How do you get a helix to hold on to a surface made mostly of loops? The site we are looking at, on an MFT-like protein from flowering plants (Mesangiospermae), mixed prolines, methionines and a tryptophan with acidic and basic side chains. A binder had to cover greasy patches while accommodating the charges right beside them.

Here is the target: MAASVDPLVVGRVIGEVLDMFVPSVNMSVYYGPKHVTNGCDIKPSMAVNPPKITLTGHTDELYTLIMIDPDAPSPSEPSMREWIHWMVLDIPGGTNPTRGKEILPYMGPRPPVGIHRYILVLFQQKASLGMVEQPPTRANFNTRFFAGHFNLGLPVATIYFNSQKEPANRRR

And here is the starting design, a minibinder of 70 residues: QSEEEEDEELFQRLKRRLQRQVERVEASGNPVAMVVLKVMMEDFEKYRGNPKLLEAQFEFFEAEIDMYIQ

Here is the predicted structure of the unmutated complex.
Amino acid sequence: MAASVDPLVVGRVIGEVLDMFVPSVNMSVYYGPKHVTNGCDIKPSMAVNPPKITLTGHTDELYTLIMIDPDAPSPSEPSMREWIHWMVLDIPGGTNPTRGKEILPYMGPRPPVGIHRYILVLFQQKASLGMVEQPPTRANFNTRFFAGHFNLGLPVATIYFNSQKEPANRRR
Amino acid sequence: QSEEEEDEELFQRLKRRLQRQVERVEASGNPVAMVVLKVMMEDFEKYRGNPKLLEAQFEFFEAEIDMYIQ
């Protein structure tokens, strides 16, 4: 992967949040009709409900999906880095998150200030993770620590998008 | 109006918002929401000199509480 043109490097997802990894799984992400590509913009109103996600792989393989915001509560003072928006374990390869064990329910983007990155990270598990306690708070989640603690290794797929507060809602 | 006066007004509004969340969460009895509230109260004290940051943080904490207690 050419680091200088990699959107994950350009968007500082690799470096600030994740270590360099070799993608090995194709993860497809849609909010309604919108196909999420790295660095694209997604309005909060389009992301109220969980995205449609599919991933490649064999059904014997299990995956962990998390969604995080490293820019919470604002990119200039990210005192809550990382805010975890979603956590689903034990997703069989070739399927989608509804087949997994949801530890933290999906919480859509609601950035109050500035443009935030929302990072969907996929890890391949070596076995079912067993009992995983819900984090007591979504604030200050540490993805690297979590991955190390559960022996998840490096990510196998990552997609991020940007989101910012929408202008006041107008019905017409 | 000075920046210090604006910050103090914002801080007092945040204090009232926090009190409303205390009342909501205690009435609910939801143990996860109680943990979230504890963290919110800790940050309120930790960042009391920066009310604009607190306001942004409160949006996150209030959204998290809303997930558990409607």

Every structure and outcome here was computed, and none was measured in an experiment.

At the start, the binder's third helix made most of the contacts. Its F60 sat among the target's A72, P73, M80, W83, P112 and H116, while its E64 and M67 lay against the target's R138. Helix 2 and the loop after it supplied the rest.

## Variant 1: F60Y

With F60Y, in helix 3, predicted affinity was higher. The tyrosine kept the ring's contacts with the target's A72, P73, M80, W83 and P112, and formed hydrogen bonds to D69 and H116. The hydroxyl plausibly found polar partners within an otherwise greasy pocket. This became the best design so far, and F60Y was carried forward.

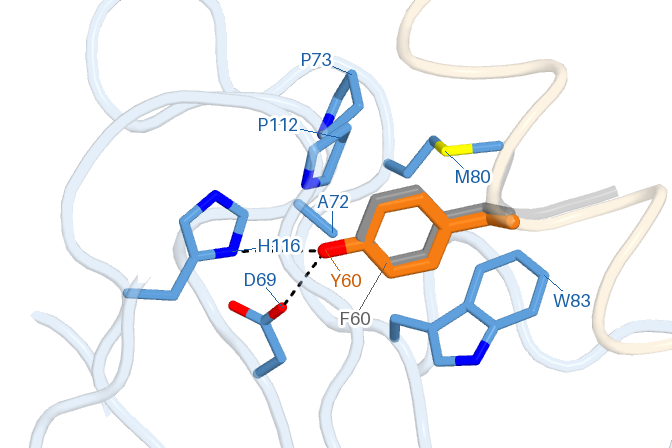
F60Y, with the old side chain gray, the new one orange, and target residues including D69, W83 and H116 blue. Only one of the repeated predictions is pictured each time, with dashes for its possible hydrogen bonds; the text follows the consensus of the predictions, so the two can differ.

## Variant 2: V39L, A56I, F61I, M67Y

Combining V39L in helix 2 with A56I, F61I and M67Y in helix 3 made the modelled interface deteriorate sharply. L39 still met the target's T137, and I56 newly reached its V113. But I61 lost the target's W83, Y67 lost its M107 and R138, and the binder's Y60 no longer hydrogen-bonded to H116. We cannot assign the damage to any one substitution.

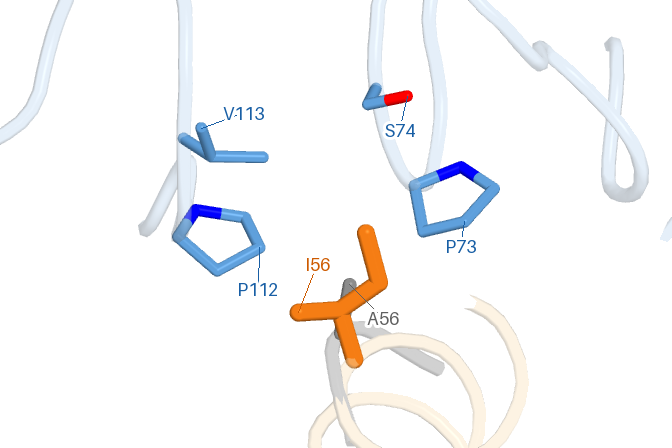
A56I beside target residues P73, S74, P112 and V113.

## Variant 3: E59D

E59D, in helix 3, was predicted to bind more weakly. The shorter acid still touched the target's P112, so the local contact does not explain the result. Farther along, the binder's F61 lost the target's W83, A63 lost R110, and E64 traded its salt bridge with R138 for hydrogen bonds. Perhaps the helix had shifted.

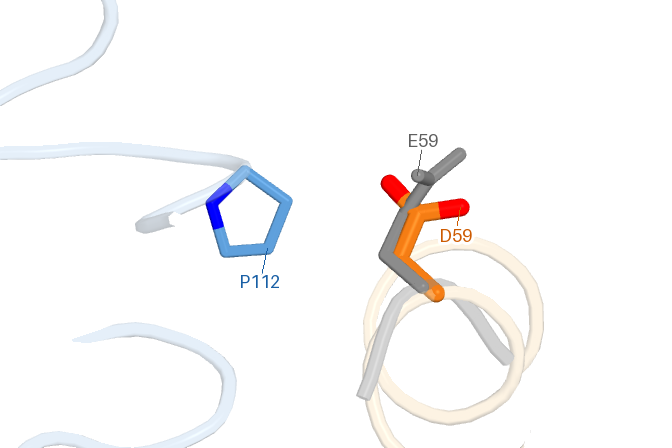
E59D next to the target's P112.

## Variant 4: Y47F, A63Q, E64K, Y68H

Y47F in helix 2, together with A63Q, E64K and Y68H in helix 3, gave much lower predicted affinity. The binder could not be placed reliably, so we have only the old contacts to go on. Y47 had touched the target's S79, A63 its R110, and E64 had formed a salt bridge with its R138. Charge reversal at position 64 is a reasonable suspect, though it was not isolated.

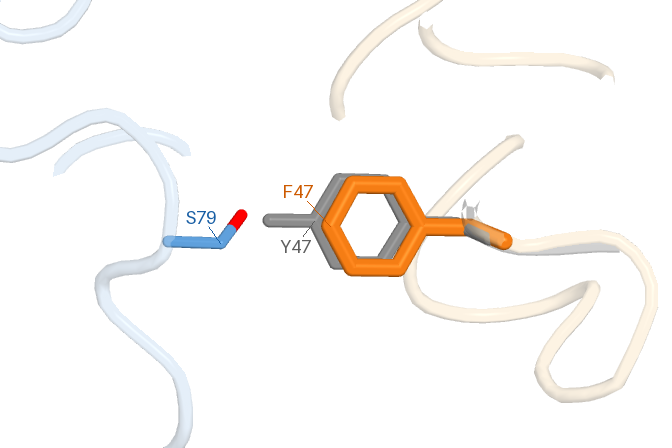
Y47F near the target's S79, with the variant laid onto the earlier design's pose.

## Variant 5: Y60M

Y60M left predicted affinity about the same. Methionine gave up the hydrogen bonds to the target's D69 and H116 and the contact with A72, but stayed against P73, M80, W83 and P112. Meanwhile, the binder's E59 gained a salt bridge to the target's K165. Flexible hydrophobic packing and that new pairing may have offset the losses. The best design so far kept Y60.

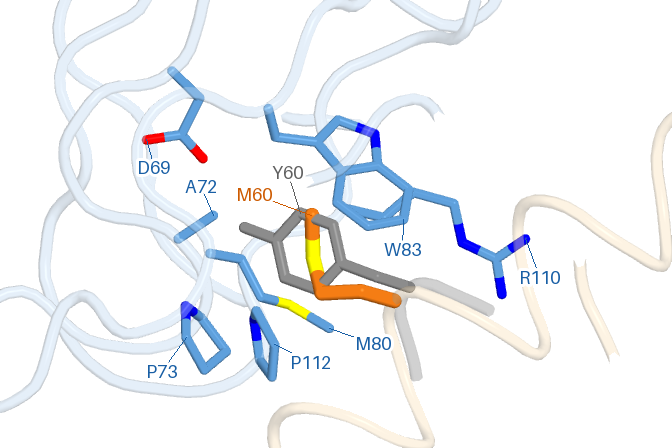
Y60M among target residues including D69, P73, M80 and W83.

## Variant 6: L53F

Early in helix 3, L53F was predicted to destabilize the complex greatly. Leucine had rested against the target's P73, E77 and S79, and phenylalanine let go of S79. The binder's Y47 also lost S79, its N50 lost a hydrogen bond to E77, and its V39 left T137. The bulkier ring may have pushed its neighbors away from the target.

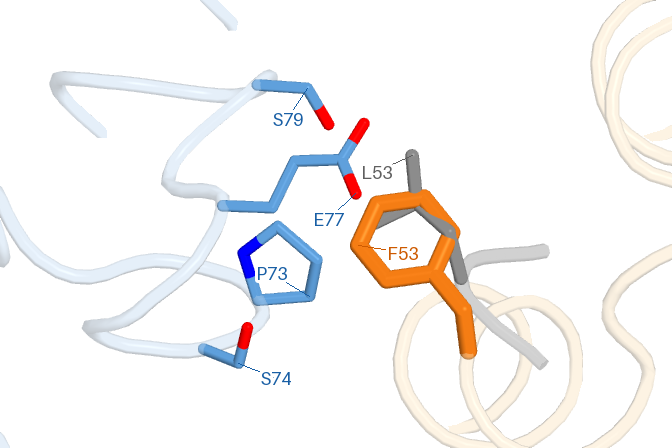
L53F with the target's P73, S74, E77 and S79.

## Variant 7: V39A, A63L, M67W, Y68R

When V39A, A63L, M67W and Y68R came together, the modelled interface deteriorated. There were gains: on the target, L63 reached M107, W67 added L104 and Q134, and R68 hydrogen-bonded to Q134 and the backbone of P135. However, A39 had no lasting contact, and the binder's F61 and E64 both lost the target's W83. New contacts at the end of the helix apparently did not repay the losses elsewhere.

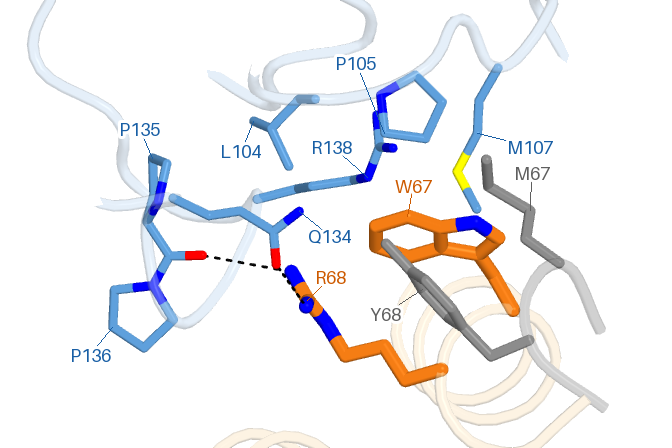
M67W and Y68R near target residues including L104, P105, Q134 and P135.

## Variant 8: F61I

F61I on its own lowered predicted affinity. Phenylalanine had spanned the target's M80 and W83, whereas isoleucine touched only M80, and the binder's V39 came away from the target's T137. Both side chains are hydrophobic, so the ring's reach and shape probably made the difference.

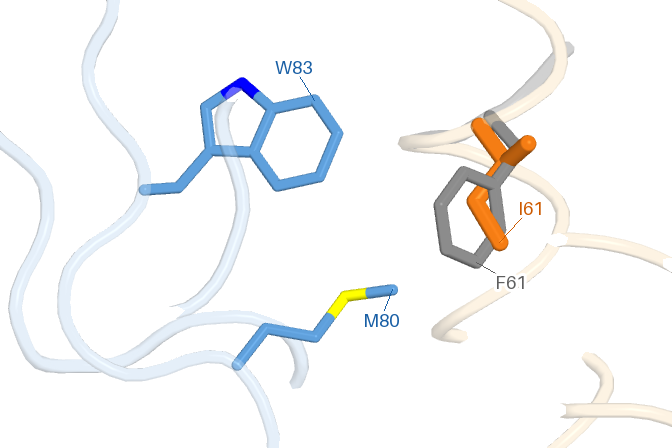
F61I beside the target's M80 and W83.

## Variant 9: F61R

At the same position, F61R was predicted to bind far more weakly, and no dependable arrangement of the complex emerged. Think of what phenylalanine had faced on the target: M80 and W83. Burying a charge there would probably mean shedding water with little in return.

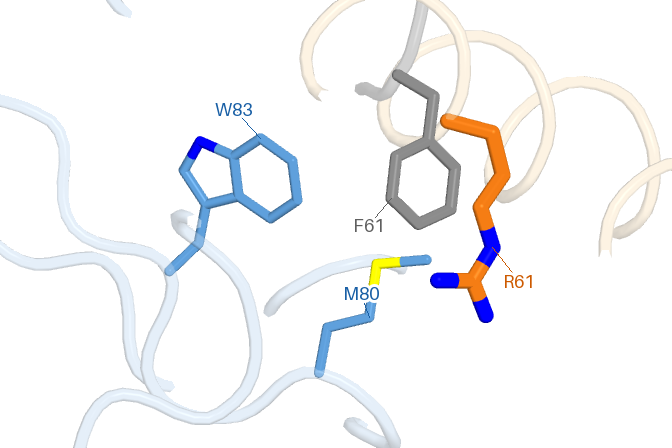
F61R with target residues M80 and W83.

## Variant 10: L53K, F61H, A63E, E64D

The helix 3 substitutions L53K, F61H, A63E and E64D sent predicted affinity far lower. The binder's position became uncertain, leaving no new contacts to read. Nonpolar side chains that had touched the target's P73, M80, W83 and R110 were now polar or charged, and the acid facing its R138 was shorter. Any of these could have contributed.

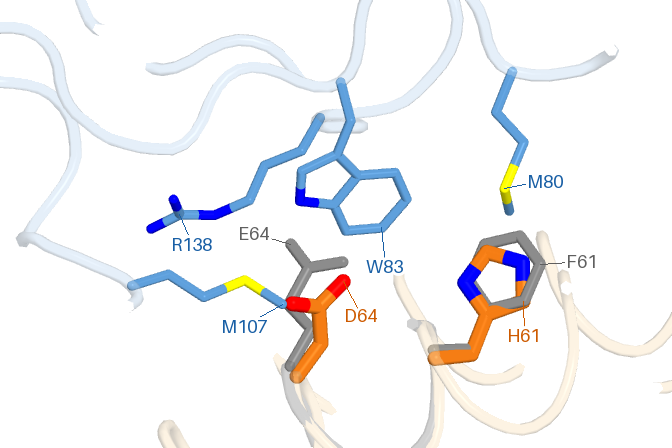
E64D and F61H near the target's M80, W83, M107 and R138, with the variant laid onto the earlier design's pose.

## Variant 11: E64R

With E64R alone, the modelled interface deteriorated severely, to the point that the binder had no trustworthy placement. Glutamate had lain against the target's W83 and paired with its R138. Arginine presumably turned that attraction into repulsion, which also fits our suspicion about E64K.

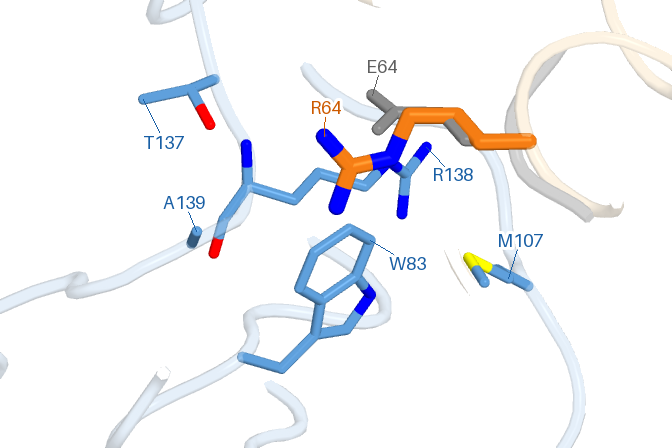
E64R among target residues including W83, T137 and R138.

## Variant 12: A56P

A56P was predicted to destabilize the complex markedly, and the binding geometry was left unresolved. Alanine had sat against the target's P73 and P112. Proline cannot donate a backbone hydrogen bond, so it may have distorted helix 3 just where the helix met the target.

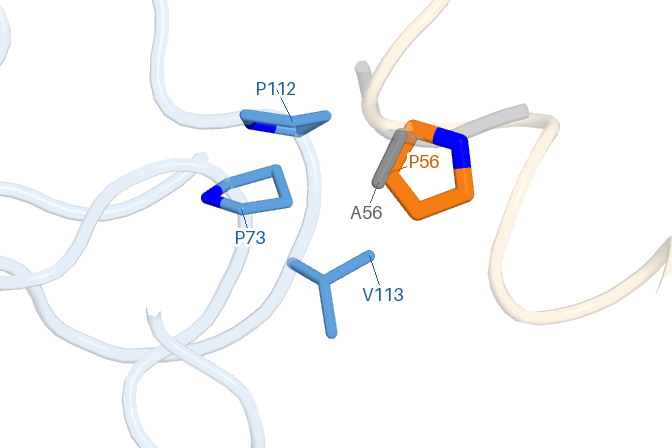
A56P near the target's P73, P112 and V113.

## Variant 13: Y60W

For Y60W, predicted affinity was much lower, with no reliable fit to inspect. Tyrosine had nestled among the target's P73, M80, W83 and P112 while hydrogen-bonding to D69 and H116. Since methionine had managed without those bonds, the likelier trouble was that tryptophan was too large for the pocket.

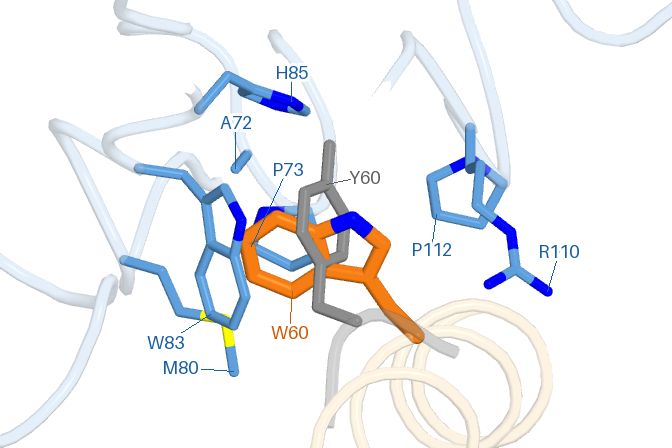
Y60W amid target residues including P73, W83, H85 and P112.

## Variant 14: M67E

Near the end of helix 3, M67E was predicted to bind more weakly. Methionine had touched the target's P105, M107 and R138. Glutamate kept M107 and made a salt bridge with R138 but lost P105, while the binder's V39, F61 and A63 also lost contacts. An ion pair was seemingly a poor exchange for that nonpolar packing.

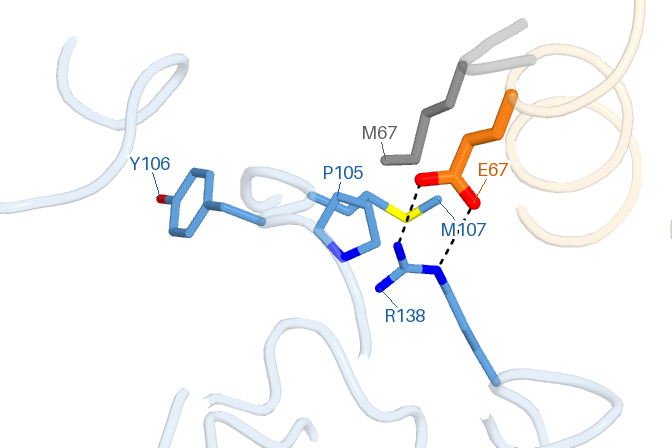
M67E with the target's P105, Y106, M107 and R138.

## Variant 15: D43E, L53I, Y60V, A63Q

D43E in helix 2, joined by L53I, Y60V and A63Q, was predicted to destabilize the complex substantially. On the target, I53 lost P73 and S79, and V60 lost A72 and the hydrogen bonds to D69 and H116. Q63 gained a hydrogen bond to the target's R110 backbone, and E43 made no persistent contact. As with L53F, the binder's Y47 and N50 lost their partners, which hints at position 53 without isolating it.

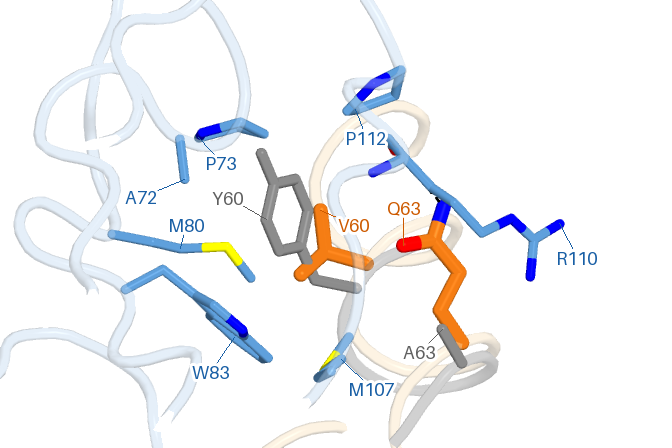
Y60V and A63Q near target residues including P73, W83, M107 and R110.

## Variant 16: V32K, D43N, Y60M, A63L

With V32K and D43N in helix 2 and Y60M and A63L in helix 3, the modelled interface improved. K32 hydrogen-bonded to the target's Q134, where valine had made no regular contact, while N43 found no steady partner. M60 occupied the tyrosine's pocket without its hydrogen bonds, and L63 extended from the target's R110 to M107. The binder's E59 gained a salt bridge to K165, and its E64 exchanged the R138 salt bridge for a hydrogen bond to the target's T137.

Y60M alone had been neutral, so K32 and L63 are plausible contributors, but neither was tested singly. All four substitutions were kept.

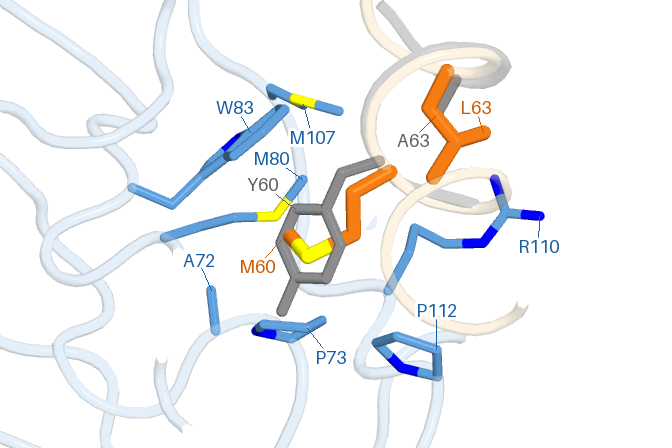
Y60M and A63L among target residues including M80, W83, M107 and R110.

## What this target wanted

That last variant was the best overall: QSEEEEDEELFQRLKRRLQRQVERVEASGNPKAMVVLKVMMENFEKYRGNPKLLEAQFEMFELEIDMYIQ

It differed from the start by V32K, D43N, F60M and A63L, and was predicted to bind much more tightly than the starting design, with a confidently modelled interface.

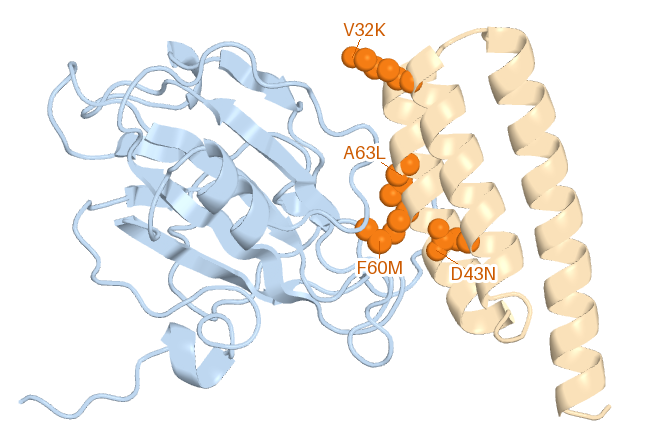
The whole final complex, with the target pale blue, the binder pale orange, and side chains that differ from the start as orange spheres.

So what should you take away? The predictions favored a largely hydrophobic face on helix 3, centered on binder positions 60 and 61 against the target's M80 and W83. Position 60 did best with tyrosine or methionine, and 61 with phenylalanine. Around them, the preferred design had leucine at 53 and alanine at 56 against the target's P73, and methionine at 67 against its P105 and M107.

Among polar residues, the predictions favored glutamate at 59, within reach of the target's K165, and at 64, beside its T137 and R138. Lysine at 32 and leucine at 63 were supported only as part of a combination.

The things to avoid, by these predictions, were extra bulk at 53 or tryptophan at 60, proline at 56, a shorter acid at 59, isoleucine or arginine at 61, a positive charge at 64, and an acid at 67.